User: The target is a YCII-related domain-containing protein from Actinomycetota, possibly just one domain of it, and the binder is a nanobody.

Target: MAQYLLSVWHDEDYSNAFETTPPEVIERLHAQVGALNADMEKKGAWVFGGGLVPASSATVVRPGTDGDVSITDGPYAEAKEMMGGFWVIEAPDLDSALEWTRRAALACEGAVELRPFQDG

Starting nanobody: QVQLVESGGGLVQPGGSLRLSCAASGSISSLFLIGWYRQAPGEQRESVASMVMGETIYYADSVKGRFTISRDNAKNTVALQMNSLKPEDTAVYYCHALTMFTRDSGSYWGQGTQVTVSS

This is the structural model for those sequences.
Amino acid sequence: MAQYLLSVWHDEDYSNAFETTPPEVIERLHAQVGALNADMEKKGAWVFGGGLVPASSATVVRPGTDGDVSITDGPYAEAKEMMGGFWVIEAPDLDSALEWTRRAALACEGAVELRPFQDG
Amino acid sequence: QVQLVESGGGLVQPGGSLRLSCAASGSISSLFLIGWYRQAPGEQRESVASMVMGETIYYADSVKGRFTISRDNAKNTVALQMNSLKPEDTAVYYCHALTMFTRDSGSYWGQGTQVTVSS
């Protein structure tokens, strides 16, 4: 069994889409993701997951000199895309992880990145 | 599990104001959406205002400019400030929450609080 990160990424348009998205669309997405999460749990694939607050709430801490640090509000980079949520799953092989990822992309109605963890 | 408790409903004259409060407790760190729905007798429940991921705010067209949703981070409460109330705003108001990206993803409702706007 290996572990994989499934991450949901949003561009600037996606971040604004929630402000214009009707509640019934949000409830549909929630139901679809909830059903996926329940199936991951039932089949022993669920390890951990979470939703992230918008990147405007992020803080970057960088090392300075003599043990000092600098602290900057906002996201790490000027990226056009930000991670909004993620799953950590356990699967026997990449093909199994890709099937979970296909279902995650359909459930979120958006792009999901699959990334294997390094061996522990 | 998330538990939601509403307060602040009551009887008010047209043009008046009320402030509703929803206290959330339990497994609230995974809240994706929290907001307010209302249901008048004989009608379908409708979304009034909501916060998504802590920043996005939705308002129904019928309440824009009059209602304001806000969050008190210290007490894990969400408030609905209702100004310039009209008889059409008479309904039971429900607090609603969705959790996502958790083992216990769910949809949660409060018991509701009555708001009556009448002369």

Where do they meet?

Reply: The site spans the target's helical stretch from Pro23 to Glu41, a loop around Phe18, and strands bearing Gly50, Gly51 and Trp87. The binder's CDR1 and CDR2 loops gather around target Phe18, while CDR3 reaches along the helix and onto the strands. Numbering is sequential along each chain, without an antibody scheme. All structures and binding effects here are computed, not measured, and may be mistaken.

User: What does M53W+S107D do?

Reply: This mutant is favored by the calculation and becomes the working design. In CDR2, Met53 lay against target Leu52 and Pro54. Tryptophan keeps Pro54, reaches the target's His10, Tyr14 and Val53, and hydrogen-bonds to its Leu52 backbone. CDR3 position 107 only grazes target His30 either way, so the broad indole ring with its NH donor is the likelier contributor, though neither edit is tested alone.

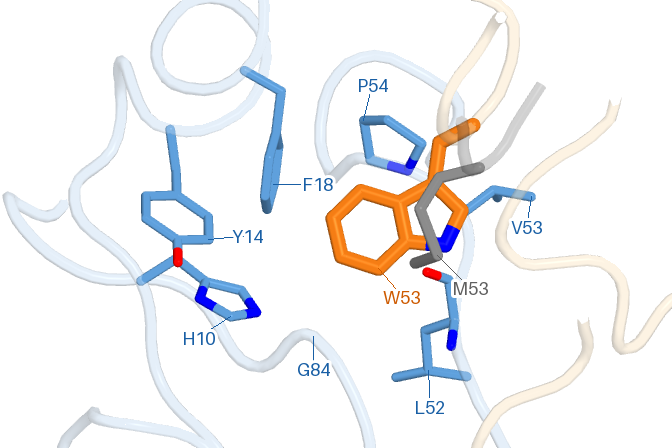
M53W beside target His10, Tyr14, Leu52 and Pro54, with the old side chain gray, the new one orange and target residues blue. Only one of the repeated predictions is pictured each time, with dashes for its possible hydrogen bonds; some don't hold up in repeat predictions, and the text doesn't count them.

User: How about I57L+F101K+T102G?

Reply: A large loss is predicted, and the mutant cannot be placed reliably. In the working design, CDR3's Phe101 covers target Val8, Gly49 to Gly51, and Gly85 to Trp87. Glycines leave flat backbone exposed, which probably suits a ring better than a charged lysine. The edits also alter Ile57, which rests on target Phe18 and Ile26, and Thr102, whose backbone bonds to target Asn37.

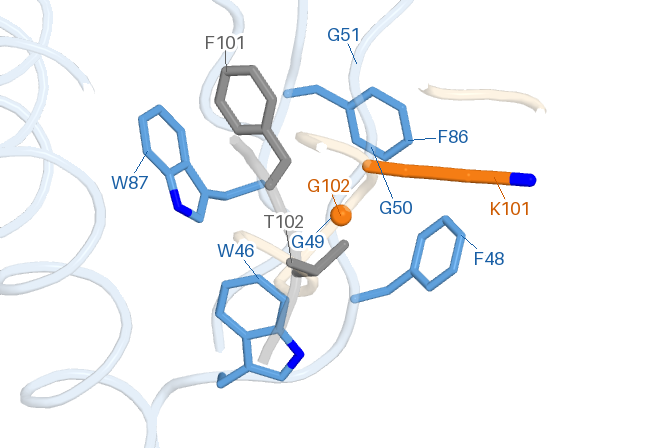
F101K and T102G laid onto the earlier design's pose, near target Gly49, Gly50, Gly51 and Trp87.

User: And F32V+F101W?

Reply: The calculation disfavors it. Shrinking CDR1's Phe32 to valine leaves little contact with target Ile26. Trp101 still covers the target's glycines but loses its Val8 and Phe86, and the bond from binder Thr102 to target Asn37 disappears. Valine may be too small, tryptophan too bulky, or both.

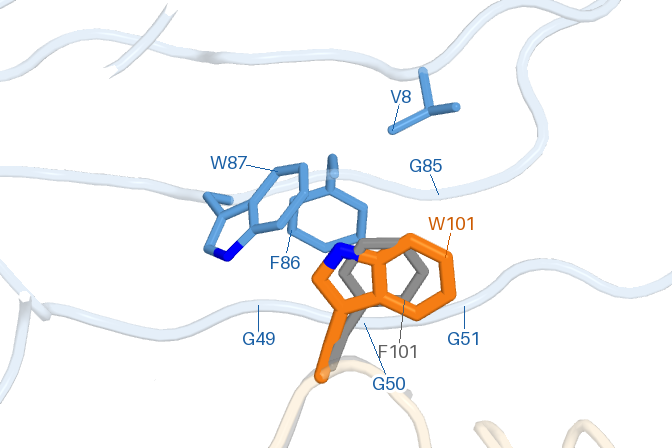
F101W with target Val8, Gly50, Gly51, Phe86 and Trp87.

User: What happens with T56K+S105I?

Reply: It is predicted to be damaging. CDR2's Thr56 brushed target Glu19, while lysine finds no lasting partner. In CDR3, Ser105 skimmed target His30, and isoleucine now presses on target His30, Val33 and Gly34. However, the binder shifts and its Met100 loses that same His30 and Val33, suggesting that the new hydrophobic contact displaces an existing one.

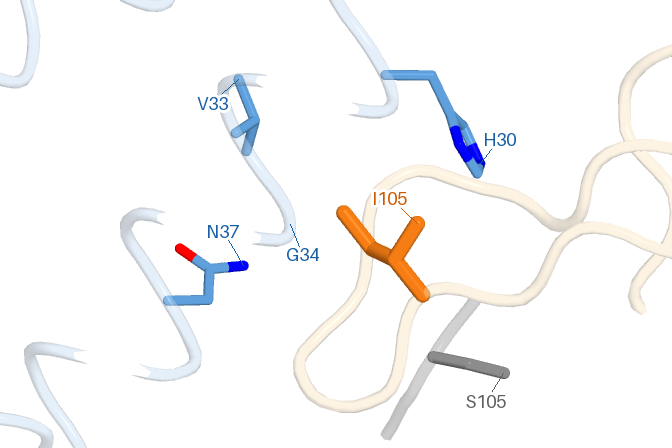
S105I with target His30, Val33, Gly34 and Asn37.

User: What about S29G+R103K+G106L?

Reply: This is a predicted loss, with no dependable pose to explain it. CDR1's Ser29 had little contact, but CDR3's Arg103 lay against target Trp46 and formed a salt bridge with target Glu41. Lysine keeps the charge without the flat guanidinium group. Binder Gly106 bonded through its backbone to target His30, an approach that leucine might crowd.

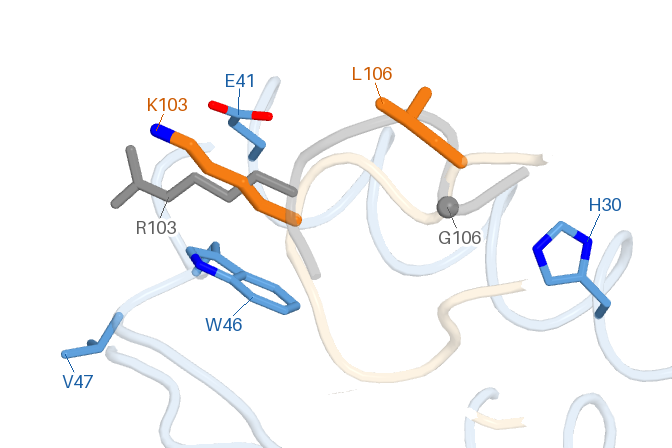
R103K and G106L with target His30, Glu41 and Trp46.

User: How does T56K+S105E fare?

Reply: It is disfavored by the calculation. Lys56 only brushes target Ser15 and Glu19, and Glu105, like serine, hardly meets target His30, so neither charge gains a salt bridge. Binder Ile57 loses target Phe18, while binder Phe101 trades target Gly49 for Val33. Both mutants containing T56K fall behind, but neither isolates it.

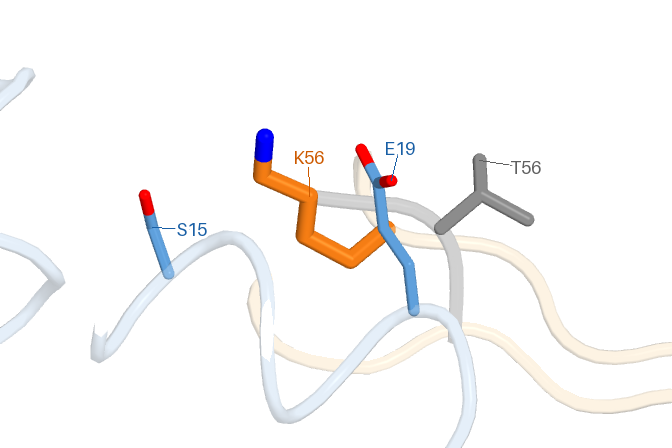
T56K with target Ser15 and Glu19.

User: And F32Y+L33I+V52I?

Reply: These edits are predicted to be damaging, and the binder's placement becomes uncertain. CDR1's Phe32 and Leu33 both leaned on target Ile26, and CDR2's Val52 on target Phe18. An added hydroxyl or altered branching could disturb this hydrophobic cluster, but the contacts cannot identify a cause.

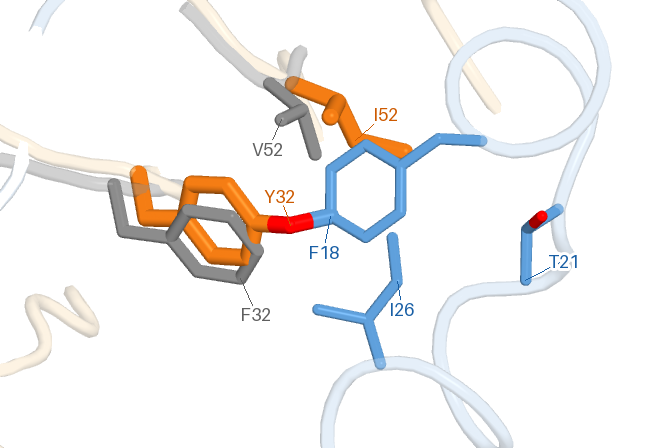
F32Y and V52I with target Phe18, Thr21 and Ile26.

User: What comes of V52I+I57T?

Reply: A predicted gain, so both CDR2 edits join the working design. Val52 reached only target Phe18, whereas isoleucine, one carbon larger, spans target Phe18 and Ile26. Ile57 had touched that pair, and threonine gives it up, just grazing target Glu19. Binder Tyr58 also gains target Pro22. Plausibly, position 52 takes over the hydrophobic role and lets 57 be smaller and more polar.

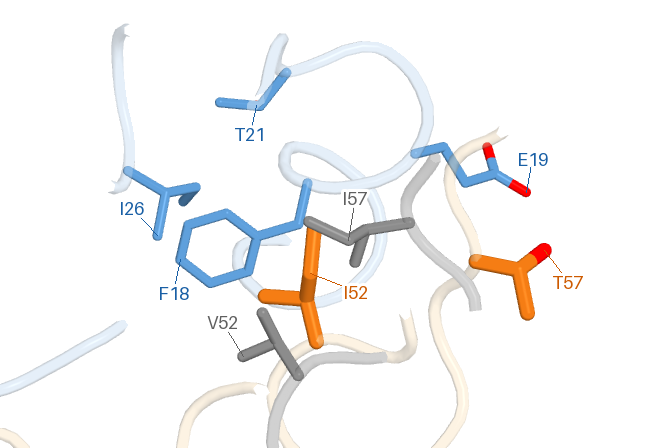
I57T and V52I with target Phe18, Glu19 and Ile26.

User: How about M100Y+R103N?

Reply: The calculation disfavors this CDR3 pair. Met100 fitted against target Leu29, His30 and Val33, with a backbone bond to target Asn37. Tyrosine keeps only a faint touch on His30, perhaps being too rigid to follow the helix. Asn103 still meets target Glu41 and Trp46, but a neutral hydrogen bond replaces the salt bridge. Binder Phe101 also loses target Val8 and Gly50.

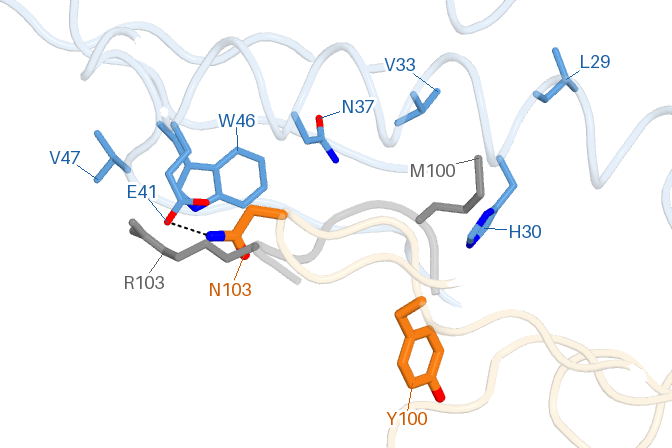
R103N and M100Y with target Leu29, His30, Val33, Glu41 and Trp46.

User: What does S29G+L33R+S105R do?

Reply: It is predicted to be severely damaging, which the contacts do little to explain. Binder position 29 stays marginal, Arg33 meets target Ile26 as leucine did, and Arg105 keeps a backbone bond to target His30. Binder Trp53 and Tyr58 lose target Pro54 and Pro22, respectively. Placing a charge against hydrophobic Ile26 may be part of the cost.

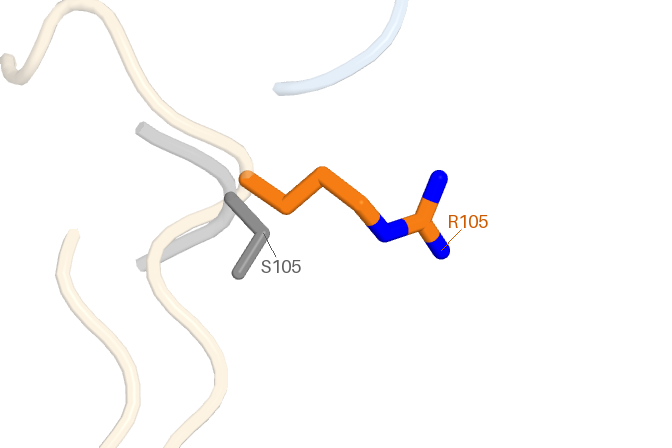
S105R, with no target residue near enough to be drawn.

User: And I52L+Y58F?

Reply: The predicted loss is large. Leu52 keeps target Phe18 but no longer reaches target Ile26. Without its hydroxyl, the ring at CDR2 position 58 leaves target Pro22 and Pro23 for Glu19. Binder Leu33 also loses target Ile26, and binder Trp53 loses target His10 and Pro54, so even conservative edits appear able to unsettle their neighbors.

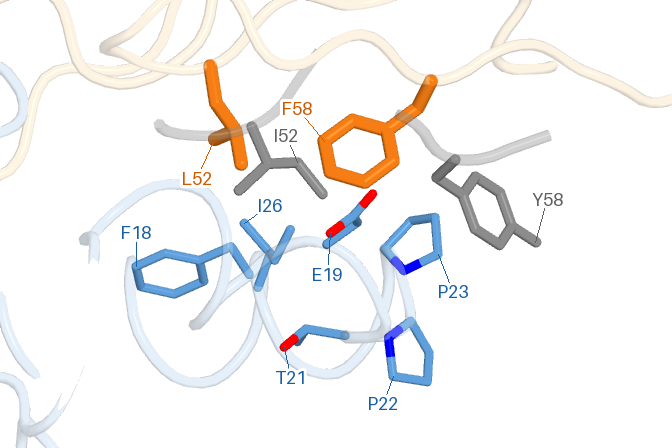
Y58F and I52L with target Phe18, Glu19, Pro22, Pro23 and Ile26.

User: What about L98R+M100L?

Reply: It is strongly disfavored by the calculation, and no trustworthy pose emerges. CDR3's Leu98 and Met100 both sat against target His30, with methionine extending to target Leu29 and Val33. Arginine might bring an unpaired charge to that surface, while branched leucine may lack methionine's reach.

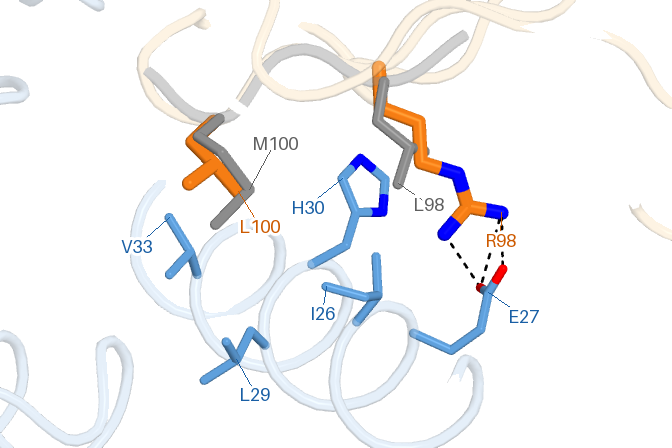
M100L and L98R with target Glu27, Leu29, His30 and Val33.

User: How does F101I+R103Y turn out?

Reply: As a large predicted loss. Ile101 abandons the glycine-rich strands that phenylalanine covered and settles on target His30 and Val33. The binder shifts, and its Met100 loses those two residues. Tyr103 lies against target Asn37, Glu41 and Trp46 but cannot form arginine's salt bridge, so two likely anchors go at once.

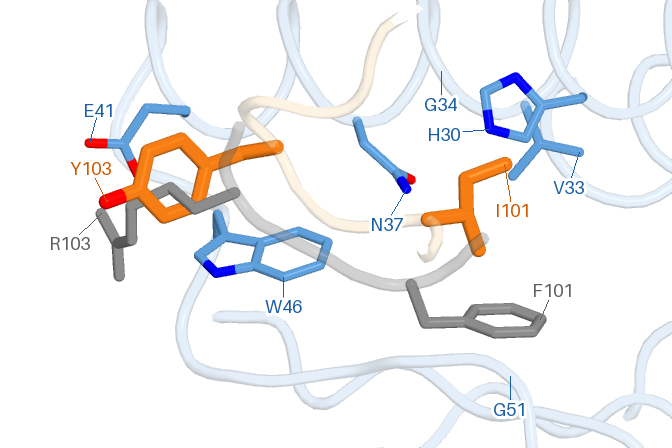
F101I and R103Y with target His30, Val33, Glu41 and Trp46.

User: And L98Q+F101L+R103L?

Reply: This mutant is predicted to be highly damaging, with its position on the target unresolved. It replaces the leucine against target His30 with a polar residue, removes the ring over the strands, and deletes the charge paired with target Glu41. Any of these could contribute.

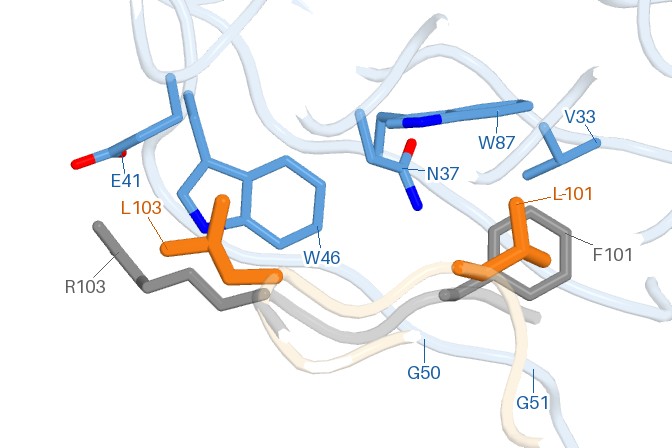
F101L and R103L with target Glu41, Trp46, Gly50 and Trp87.

User: What happens with T57S+F101L+T102S?

Reply: The calculation disfavors it. Ser57 grazes target Glu19 as threonine did, and Ser102 turns a light touch on target Asn37 into a backbone bond. Leu101, like isoleucine earlier, leaves the strands for target His30 and Val33, which binder Met100 loses as the pose moves. This suggests that hydrophobicity alone cannot hold position 101 on the strands.

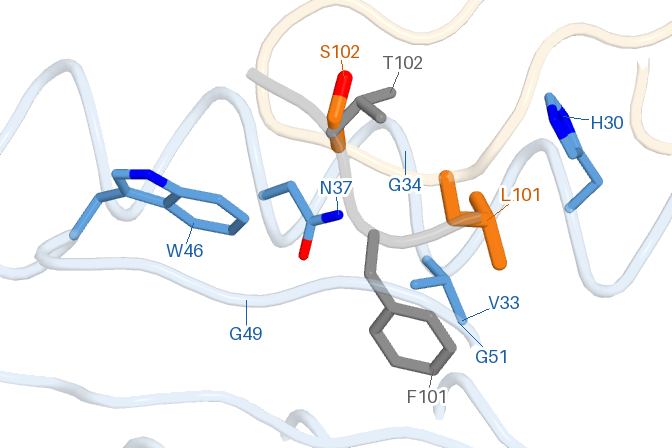
F101L and T102S with target His30, Val33, Asn37 and Gly51.

User: How about L31F+T56S+T99K?

Reply: It is predicted to be advantageous, and all three edits enter the working design. Ser56 keeps threonine's contact with target Phe18 and adds a hydrogen bond to the target's Ser15 backbone. Binder Thr57 gains a backbone-to-backbone bond with target Thr20, and binder Tyr58 reaches target Thr21. CDR1 position 31 has no stable contact either way, and CDR3's Lys99 retains the backbone bond to target His30. The smaller serine may let the loops settle together, though its share is not isolated.

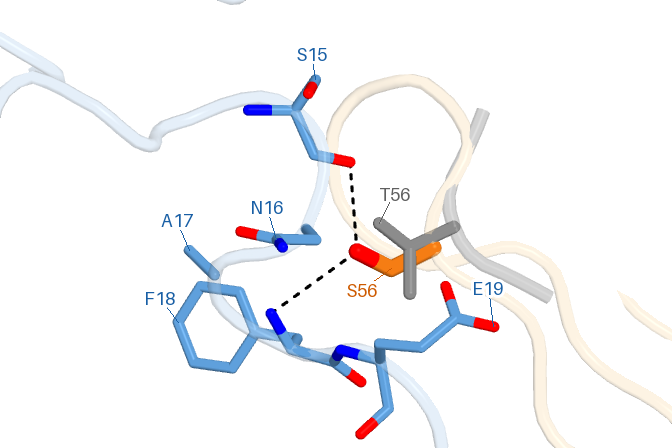
T56S with target Ser15, Phe18 and Glu19.

User: What does S56T+L98N+F101M do?

Reply: A large loss is predicted, without a reliable pose. Restoring Thr56 may cost the bond to target Ser15, and polar Asn98 may not replace leucine's packing against target Glu27 and His30. Met101 is hydrophobic but offers the strands no flat ring.

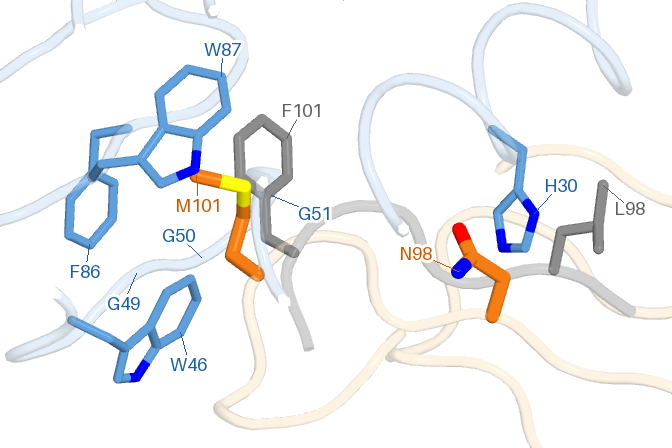
F101M and L98N with target His30, Gly50, Gly51 and Trp87.

User: And L33F+T102Y?

Reply: It is disfavored by the calculation. Phe33 meets target Pro23 and Ile26 just as leucine did. Tyr102 keeps the backbone bond to target Asn37 and adds contact with target Gly50, to which binder Phe101 gains a backbone bond. Yet binder Trp53 loses its bond to target Leu52 and its contacts with target Val53 and Gly84. The extra bulk may improve one patch at another's expense.

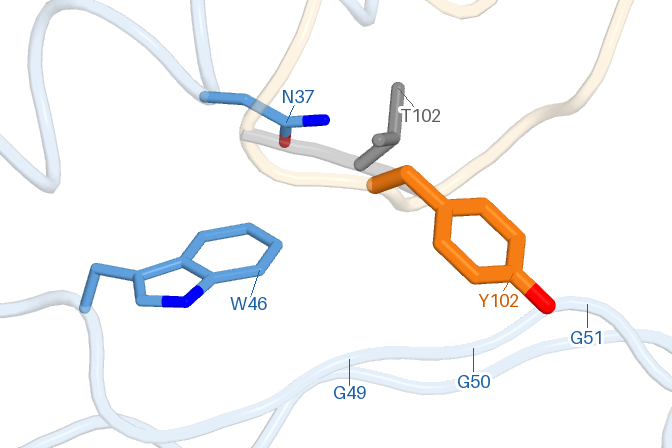
T102Y with target Asn37, Trp46 and Gly50.

User: Which design comes out best overall?

Reply: The working design carrying L31F+V52I+M53W+T56S+I57T+T99K+S107D. It is a large predicted gain over the start, with moderate confidence in the modelled interface.

Its sequence: QVQLVESGGGLVQPGGSLRLSCAASGSISSFFLIGWYRQAPGEQRESVASMIWGESTYYADSVKGRFTISRDNAKNTVALQMNSLKPEDTAVYYCHALKMFTRDSGDYWGQGTQVTVSS

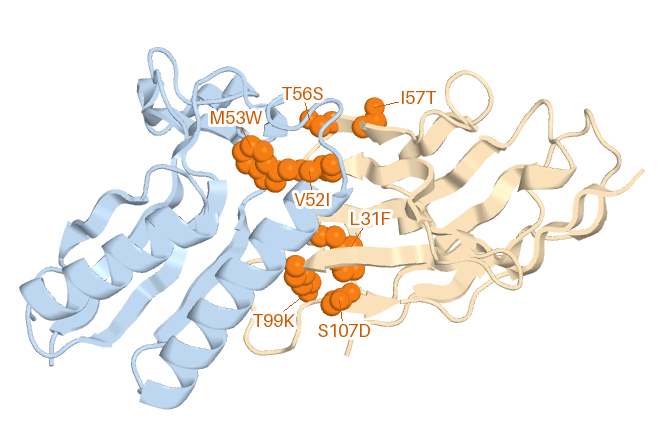
The whole final complex, with the target pale blue, the binder pale orange and side chains that differ from the start as orange spheres.

User: So what does this target want from a binder?

Reply: In CDR3, the predictions favor phenylalanine at 101 over the target's glycine-rich strands, Arg103 beside target Glu41 and Trp46, and hydrophobic Leu98 and flexible Met100 along the helix. Backbone bonds to target His30 and Asn37 support that loop.

In CDR1 and CDR2, they favor Phe32, Leu33 and Ile52 around the target's Phe18 and Ile26 patch, and broad Trp53 bonded to the target's Leu52 backbone. Small, polar Ser56 and Thr57 bond to the target loop's backbone, while Tyr58 rests on target Pro22 and Pro23.

The predictions argue against replacing binder Phe101 or Arg103, putting charges at hydrophobic positions 33 and 98, and adding bulk that displaces existing contacts. Because every mutant combines edits, these preferences for individual positions remain inferences.